# Side-chain replacements in a minibinder against UPF0301 protein CFH13_00862

The site on UPF0301 protein CFH13_00862 posed a mixed chemical problem: nonpolar side chains on its strands lay beside loops carrying both acidic and basic groups. A binder had to cover the greasy surface while accommodating charges that are costly to remove from water.

Target sequence: MNLTGQIIVSMPSLEDERFYKTVIYICAHSSEGSMGIIINKKIDYDLYPDLLQQLGIDKPLNNKKLFIRYGGPVESGRGFVLHSDDMVRKETLNIDKGVALTSTAEFFDDLSKGKGPKNCILALGYAGWQPGQLESEIMRNSWMSLSVDNSFLFDDEVSKKWSQAYKLMGIDPNSLSFESGQA

Starting design, a helical minibinder of 90 residues: DDEADDALFRNLDPDDEFIFAEALIYDADIPRGLSEAERDEKYRRLRRALADIIRERRARGGGGDNAALRRRLRARIRRVKRDAERIARR

All structures and all effects on binding were computed, not measured. Each mutant carried one replacement in the binder and was compared with the current lead, the best design up to that point, from which it was made.

## F20Y

The F20Y mutant was predicted to bind the target worse than the starting design. Binder F20, in helix 2, had rested against target T92 and L93, whereas the tyrosine mutant could not be placed reliably on the target. The added hydroxyl may have been hard to accommodate there, and F20 was retained.

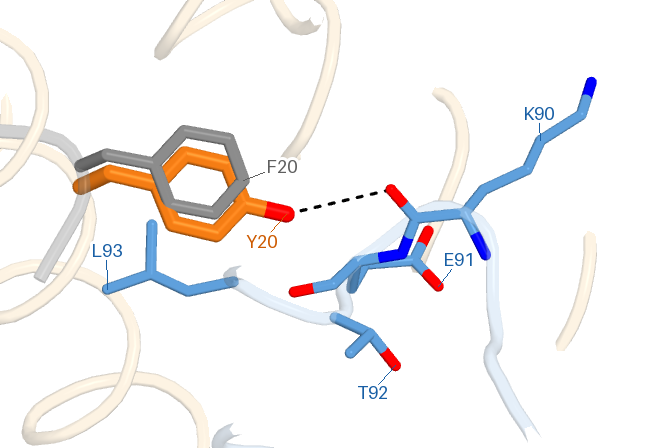
F20Y near target K90, E91, T92 and L93, with the old side chain in gray, the new one in orange and target residues in blue. Throughout, dashed lines are the polar contacts of just the one model drawn; the description keeps to bonds found in a majority of the models.

## F20W

In the model, F20W appeared to leave the binder worse at binding the target. The packing against target T92 and L93 again gave way to an uncertain binding mode. Tryptophan and tyrosine both add bulk and a polar group, suggesting that this spot preferred a plain phenyl ring. The starting design remained the lead.

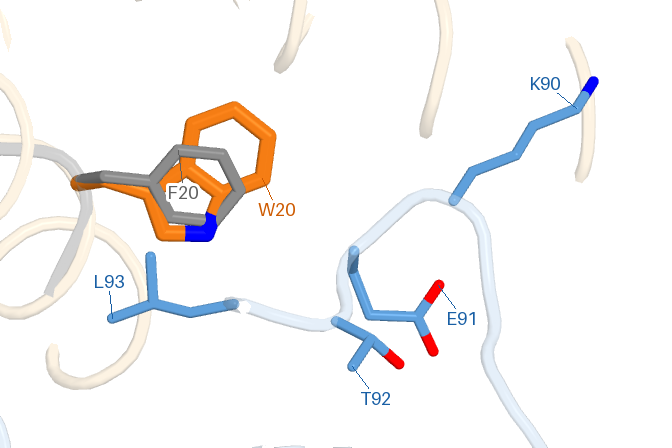
F20W beside target K90, E91, T92 and L93.

## R39N

Swapping in R39N was expected to give an about equally good binder. In helix 3, binder R39 had formed a salt bridge with target E106, and asparagine made a hydrogen bond to the same residue. Binder I25 also lost contact with target M35. A neutral donor apparently could stand in for the charge, but the replacement was not kept.

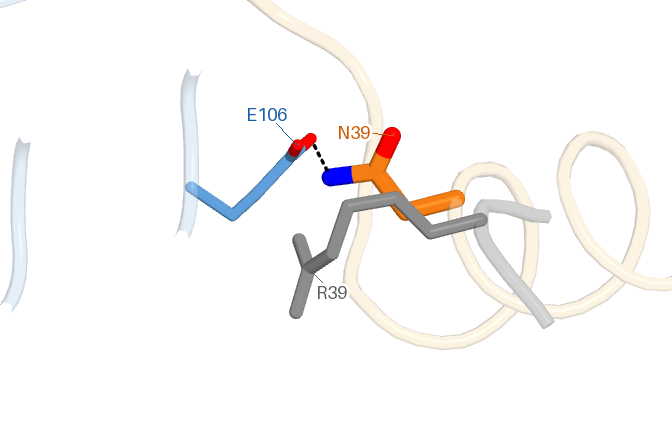
R39N with target E106.

## L24G

The L24G mutant bound the target worse, according to the prediction. Binder L24, in helix 2, had packed against target L101 and made backbone hydrogen bonds with target R78 and S103. No dependable complex emerged with glycine, which removes the side chain and tends to loosen helices. Either effect could have contributed, and L24 stayed.

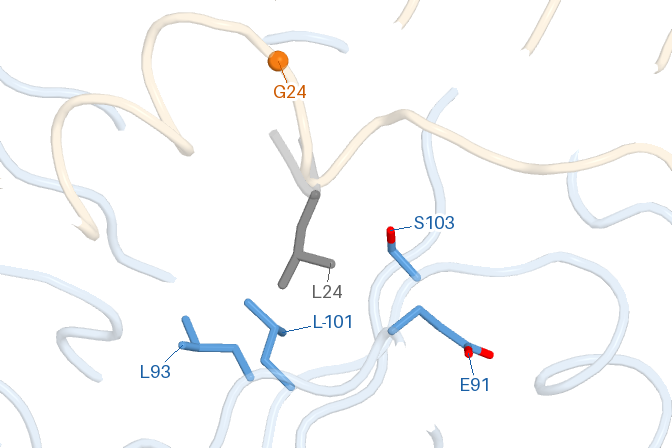
L24G laid onto the earlier design's pose, with target E91, L93, L101 and S103.

## D27L

As modelled, D27L made the binder better at binding the target. The helix 2 aspartate had only grazed target R78, and leucine lay at the fringe of target E91, S103 and T104, while binder I25 lost its packing on target M35. Removing a negative charge near target E91 may have helped, although such light contacts did not establish a cause. D27L was carried forward.

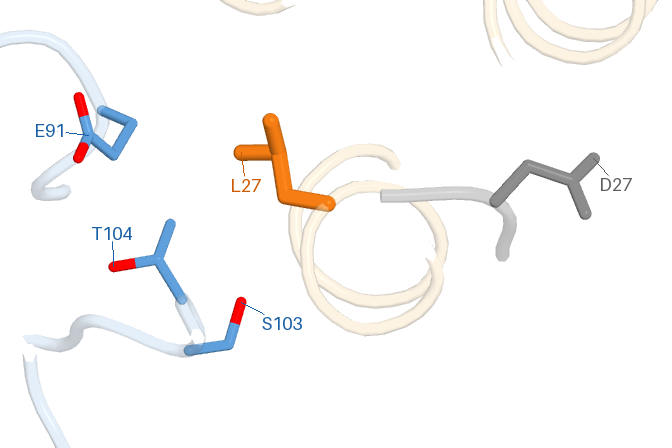
D27L with target E91, S103 and T104, the old binder laid onto the new pose.

## P14E

Introducing P14E gave a weaker predicted binder than the current lead. Like proline, the glutamate in helix 2 touched target S30, and it added a hydrogen bond to target N2. The contacts therefore did not explain the decline, which might have reflected the loss of proline's rigidity. The mutant was set aside.

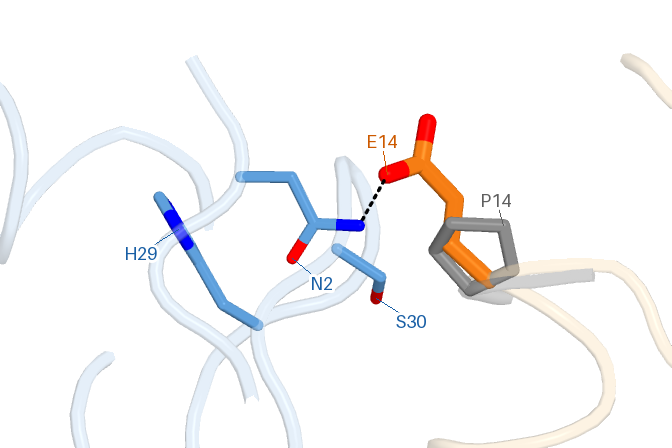
P14E near target N2, H29 and S30.

## A21Y

The A21Y mutant was computed to bind far worse. Binder A21, in helix 2, had sat just within reach of target A28, M35 and L93, and tyrosine left the binder without a well-defined placement. A space suited to a methyl group probably could not take an aromatic ring. Alanine was retained.

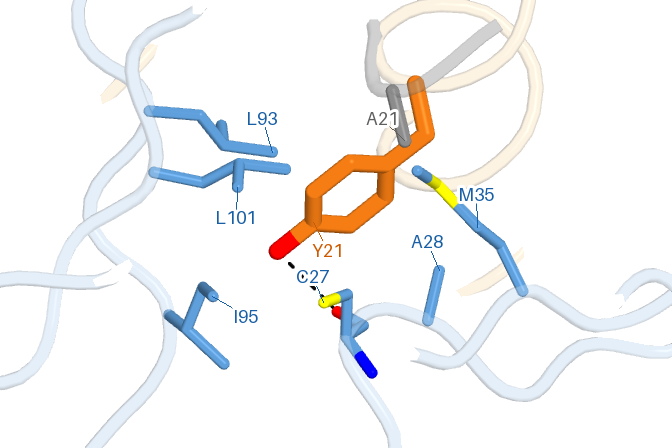
A21Y among target C27, A28, M35, L93, I95 and L101.

## R70Y

In the model, R70Y appeared to weaken binding. Binder R70, in helix 4, had formed a salt bridge with target E32, which tyrosine merely brushed. Loss of the charge pair was the likely cost, and the lead was unchanged.

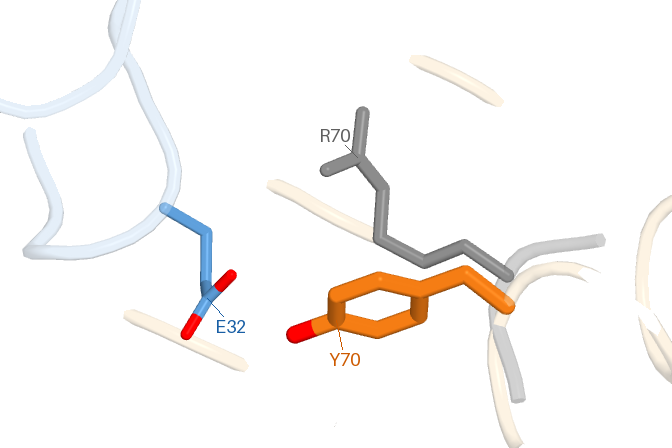
R70Y with target E32.

## F18E

Swapping in F18E was predicted to leave a far weaker binder. The F18 ring, in helix 2, had lain across target A28, E32, G33 and S34, but the mutant had no trustworthy bound arrangement. Glutamate presumably gave up that broad packing while bringing a negative charge toward target E32. It was not adopted.

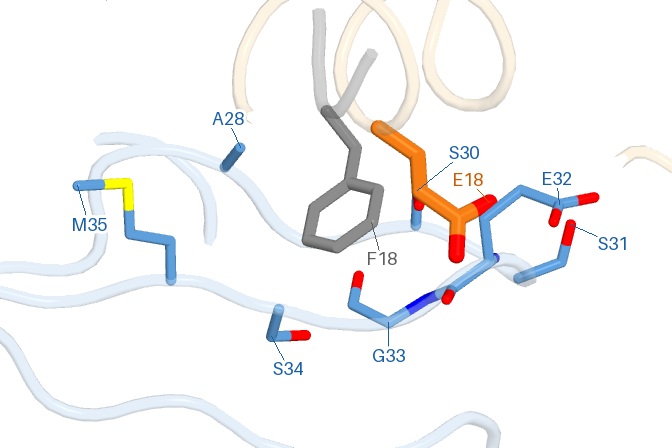
F18E laid onto the earlier design's pose, with target A28 and S30 through M35.

## L24Y

The L24Y mutant was expected to bind far worse. In the current lead, L24 contacted target L101 and made a backbone hydrogen bond with target S103; with tyrosine, the docking became uncertain. Together with L24G, this suggested a need for a nonpolar side chain of intermediate size. Leucine stayed.

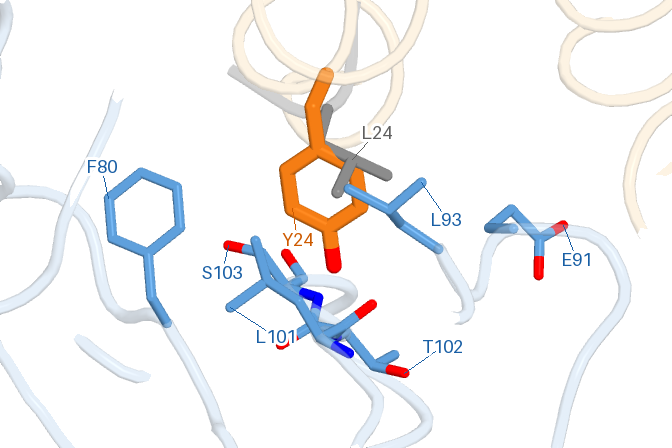
L24Y among target F80, E91, L93, L101, T102 and S103.

## A23Y

In the calculation, A23Y appeared to improve binding. Binder A23, in helix 2, had made no persistent contact, and tyrosine just reached target E91. Elsewhere, binder A28 gained packing against target R78, and binder D15 lost its packing against target E32. The benefit may have come from a small adjustment in how the helix sat. A23Y joined D27L in the current lead.

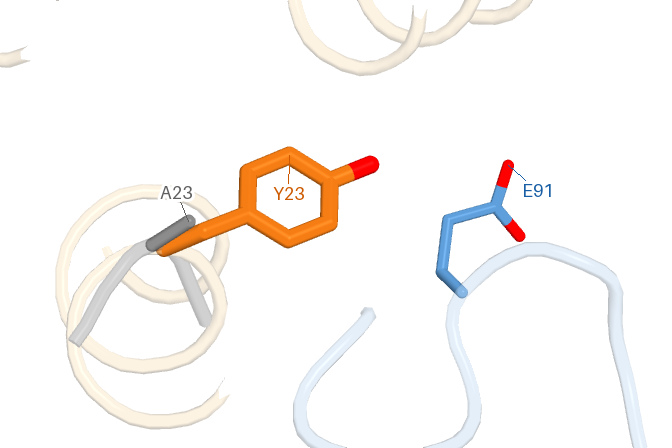
A23Y with target E91.

## F20Y alongside A23Y and D27L

Placing F20Y in this lead gave a far weaker predicted binder. Binder F20 had packed against target E91, T92 and L93. Tyrosine lost the T92 contact but formed hydrogen bonds to the backbone of target K90 and E91. Binder L24 and L27 gained packing on target L93 and T104, respectively, while binder A28 lost target R78.

The new hydrogen bonds apparently did not repay the cost of fitting in a hydroxyl, consistent with the earlier replacements here. Phenylalanine was kept.

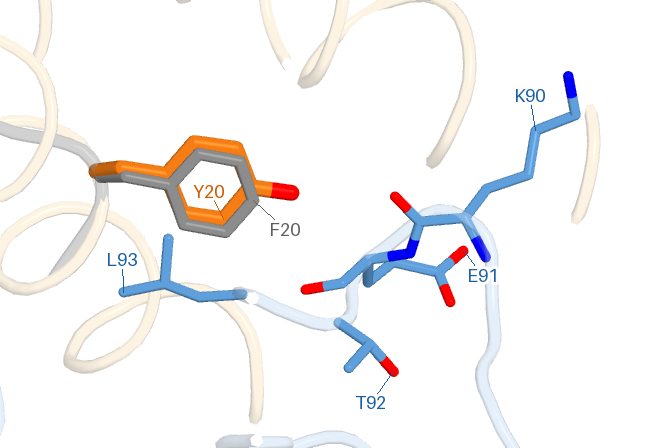
F20Y shown with target K90, E91, T92 and L93.

## I77Y

The I77Y mutant was predicted to bind far better. Neither side chain at this helix 4 position kept contact with the target. Elsewhere, binder D15 regained packing on target E32, binder R32 met target L55, and binder D40 approached the like-charged target E91. Direct contacts did not explain the gain; tyrosine may have altered the packing of the binder's own helices. I77Y was carried forward.

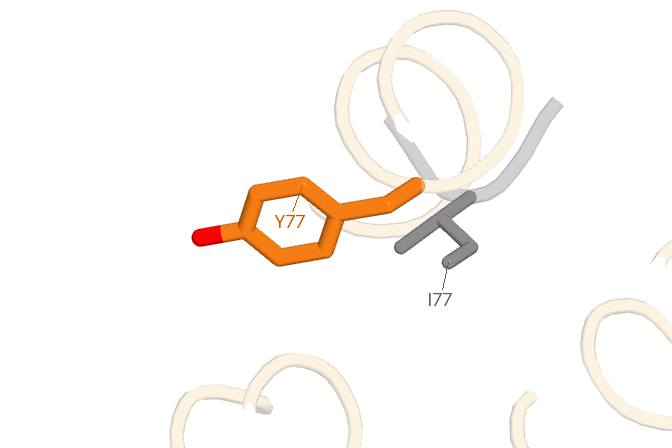
I77Y, with no target residue close enough to be drawn.

## F18N

In the model, F18N left the binder far worse at binding the target. Asparagine kept none of the ring's contacts with target A28, E32, G33 and S34, and the binder shifted. Binder D15 lost a hydrogen bond to target S31 and packing on target E32, and binder D29 no longer packed on target R78. Since both neutral and charged replacements fared badly, loss of the ring was the likely common cause. F18 was retained.

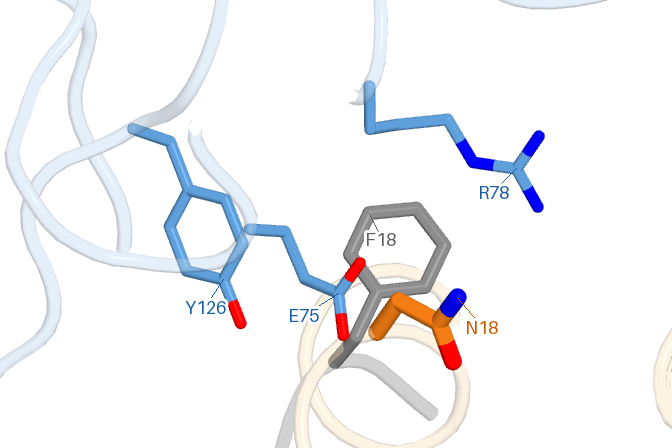
F18N with target E75, R78 and Y126, the old binder laid onto the new pose.

## R39E

Swapping in R39E was expected to give a weaker binder. Binder R39 had touched target A105 and paired with target E106, whereas glutamate set a like charge beside E106. Binder R32 also lost contact with target L55. Because asparagine had been tolerated in the starting design, repulsion seemed a better explanation than the missing salt bridge alone. The lead kept R39.

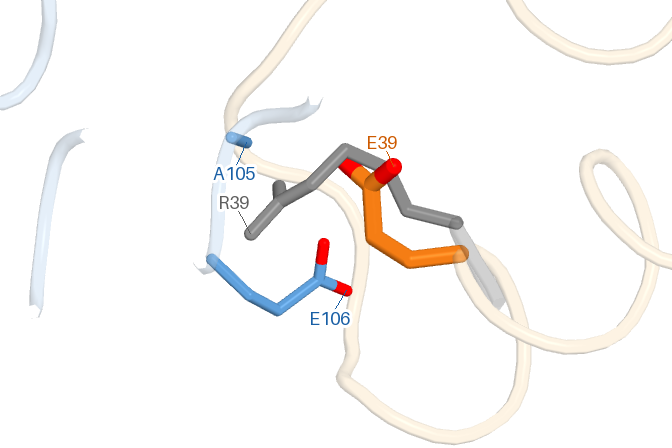
R39E near target A105 and E106.

## N66E

The N66E mutant bound far worse in the prediction. Binder N66, in helix 4, had lain against target E32 and hydrogen-bonded to it, and no convincing complex was obtained with glutamate. Exchanging a hydrogen-bond donor for a carboxylate probably turned attraction into repulsion. The replacement was dropped.

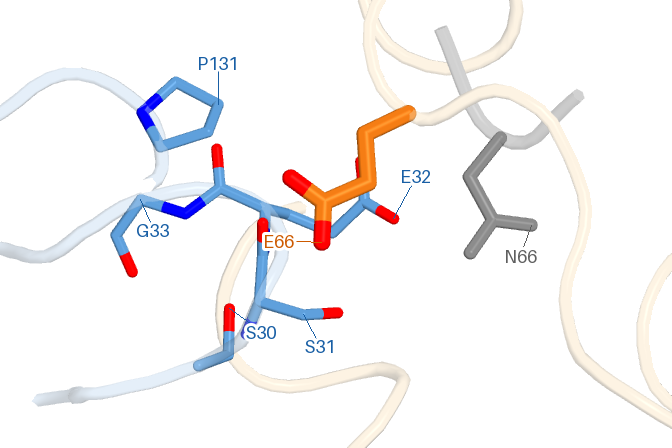
N66E laid onto the earlier design's pose, with target S30, S31, E32, G33 and P131.

## R32M

As modelled, R32M left the binder no better or worse at binding the target. Binder R32, in a loop, had hydrogen-bonded to the backbone of target Q54 and packed against target L55 and A105. Methionine kept only the A105 contact, and binder D29 lost its packing on target R78. The lost interactions seemed to contribute little on balance, and the lead was unchanged.

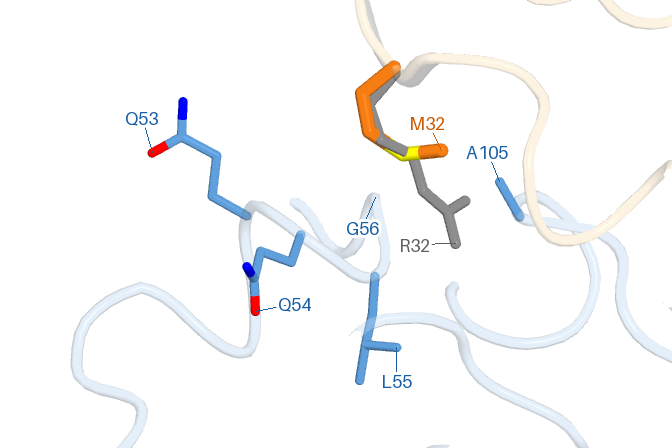
R32M near target Q53, Q54, L55, G56 and A105.

## The resulting design and the target's preferences

The best design combined A23Y, D27L and I77Y. It was predicted to bind far better than the start, and its interface was modelled with confidence.

Final sequence: DDEADDALFRNLDPDDEFIFAEYLIYLADIPRGLSEAERDEKYRRLRRALADIIRERRARGGGGDNAALRRRLRARYRRVKRDAERIARR

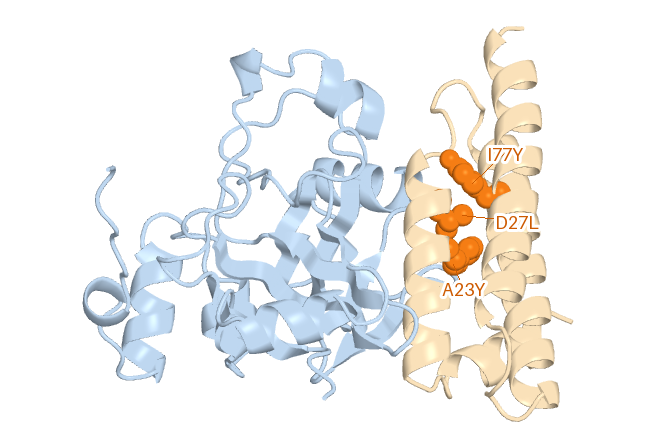
The whole final complex, with the target in pale blue, the binder in pale orange and side chains that differ from the start as orange spheres.

The predictions favored a closely fitted nonpolar face on binder helix 2. It presented phenylalanine at position 18 to target A28 and E32 through S34, phenylalanine at 20 to target E91 through L93, a small side chain at 21, and leucine at 24 to target L101. Binder I25 extended this face over target M35, F80 and Y126, although it was never varied. Leucine at 27 and tyrosine at 23 were favored at the margin, as was tyrosine at 77, away from the interface.

Around this face, the predictions favored hydrogen-bond donors or positive charges opposite the target's acids: binder N66 and R70 at target E32, and arginine or asparagine at binder position 39 near target E106. Binder position 32 accepted arginine or methionine. The changes to avoid were glutamate at binder positions 14, 39 and 66, tyrosine at 70, bulkier aromatic side chains at 20, 21 and 24, and loss of the nonpolar side chain at 18 or 24.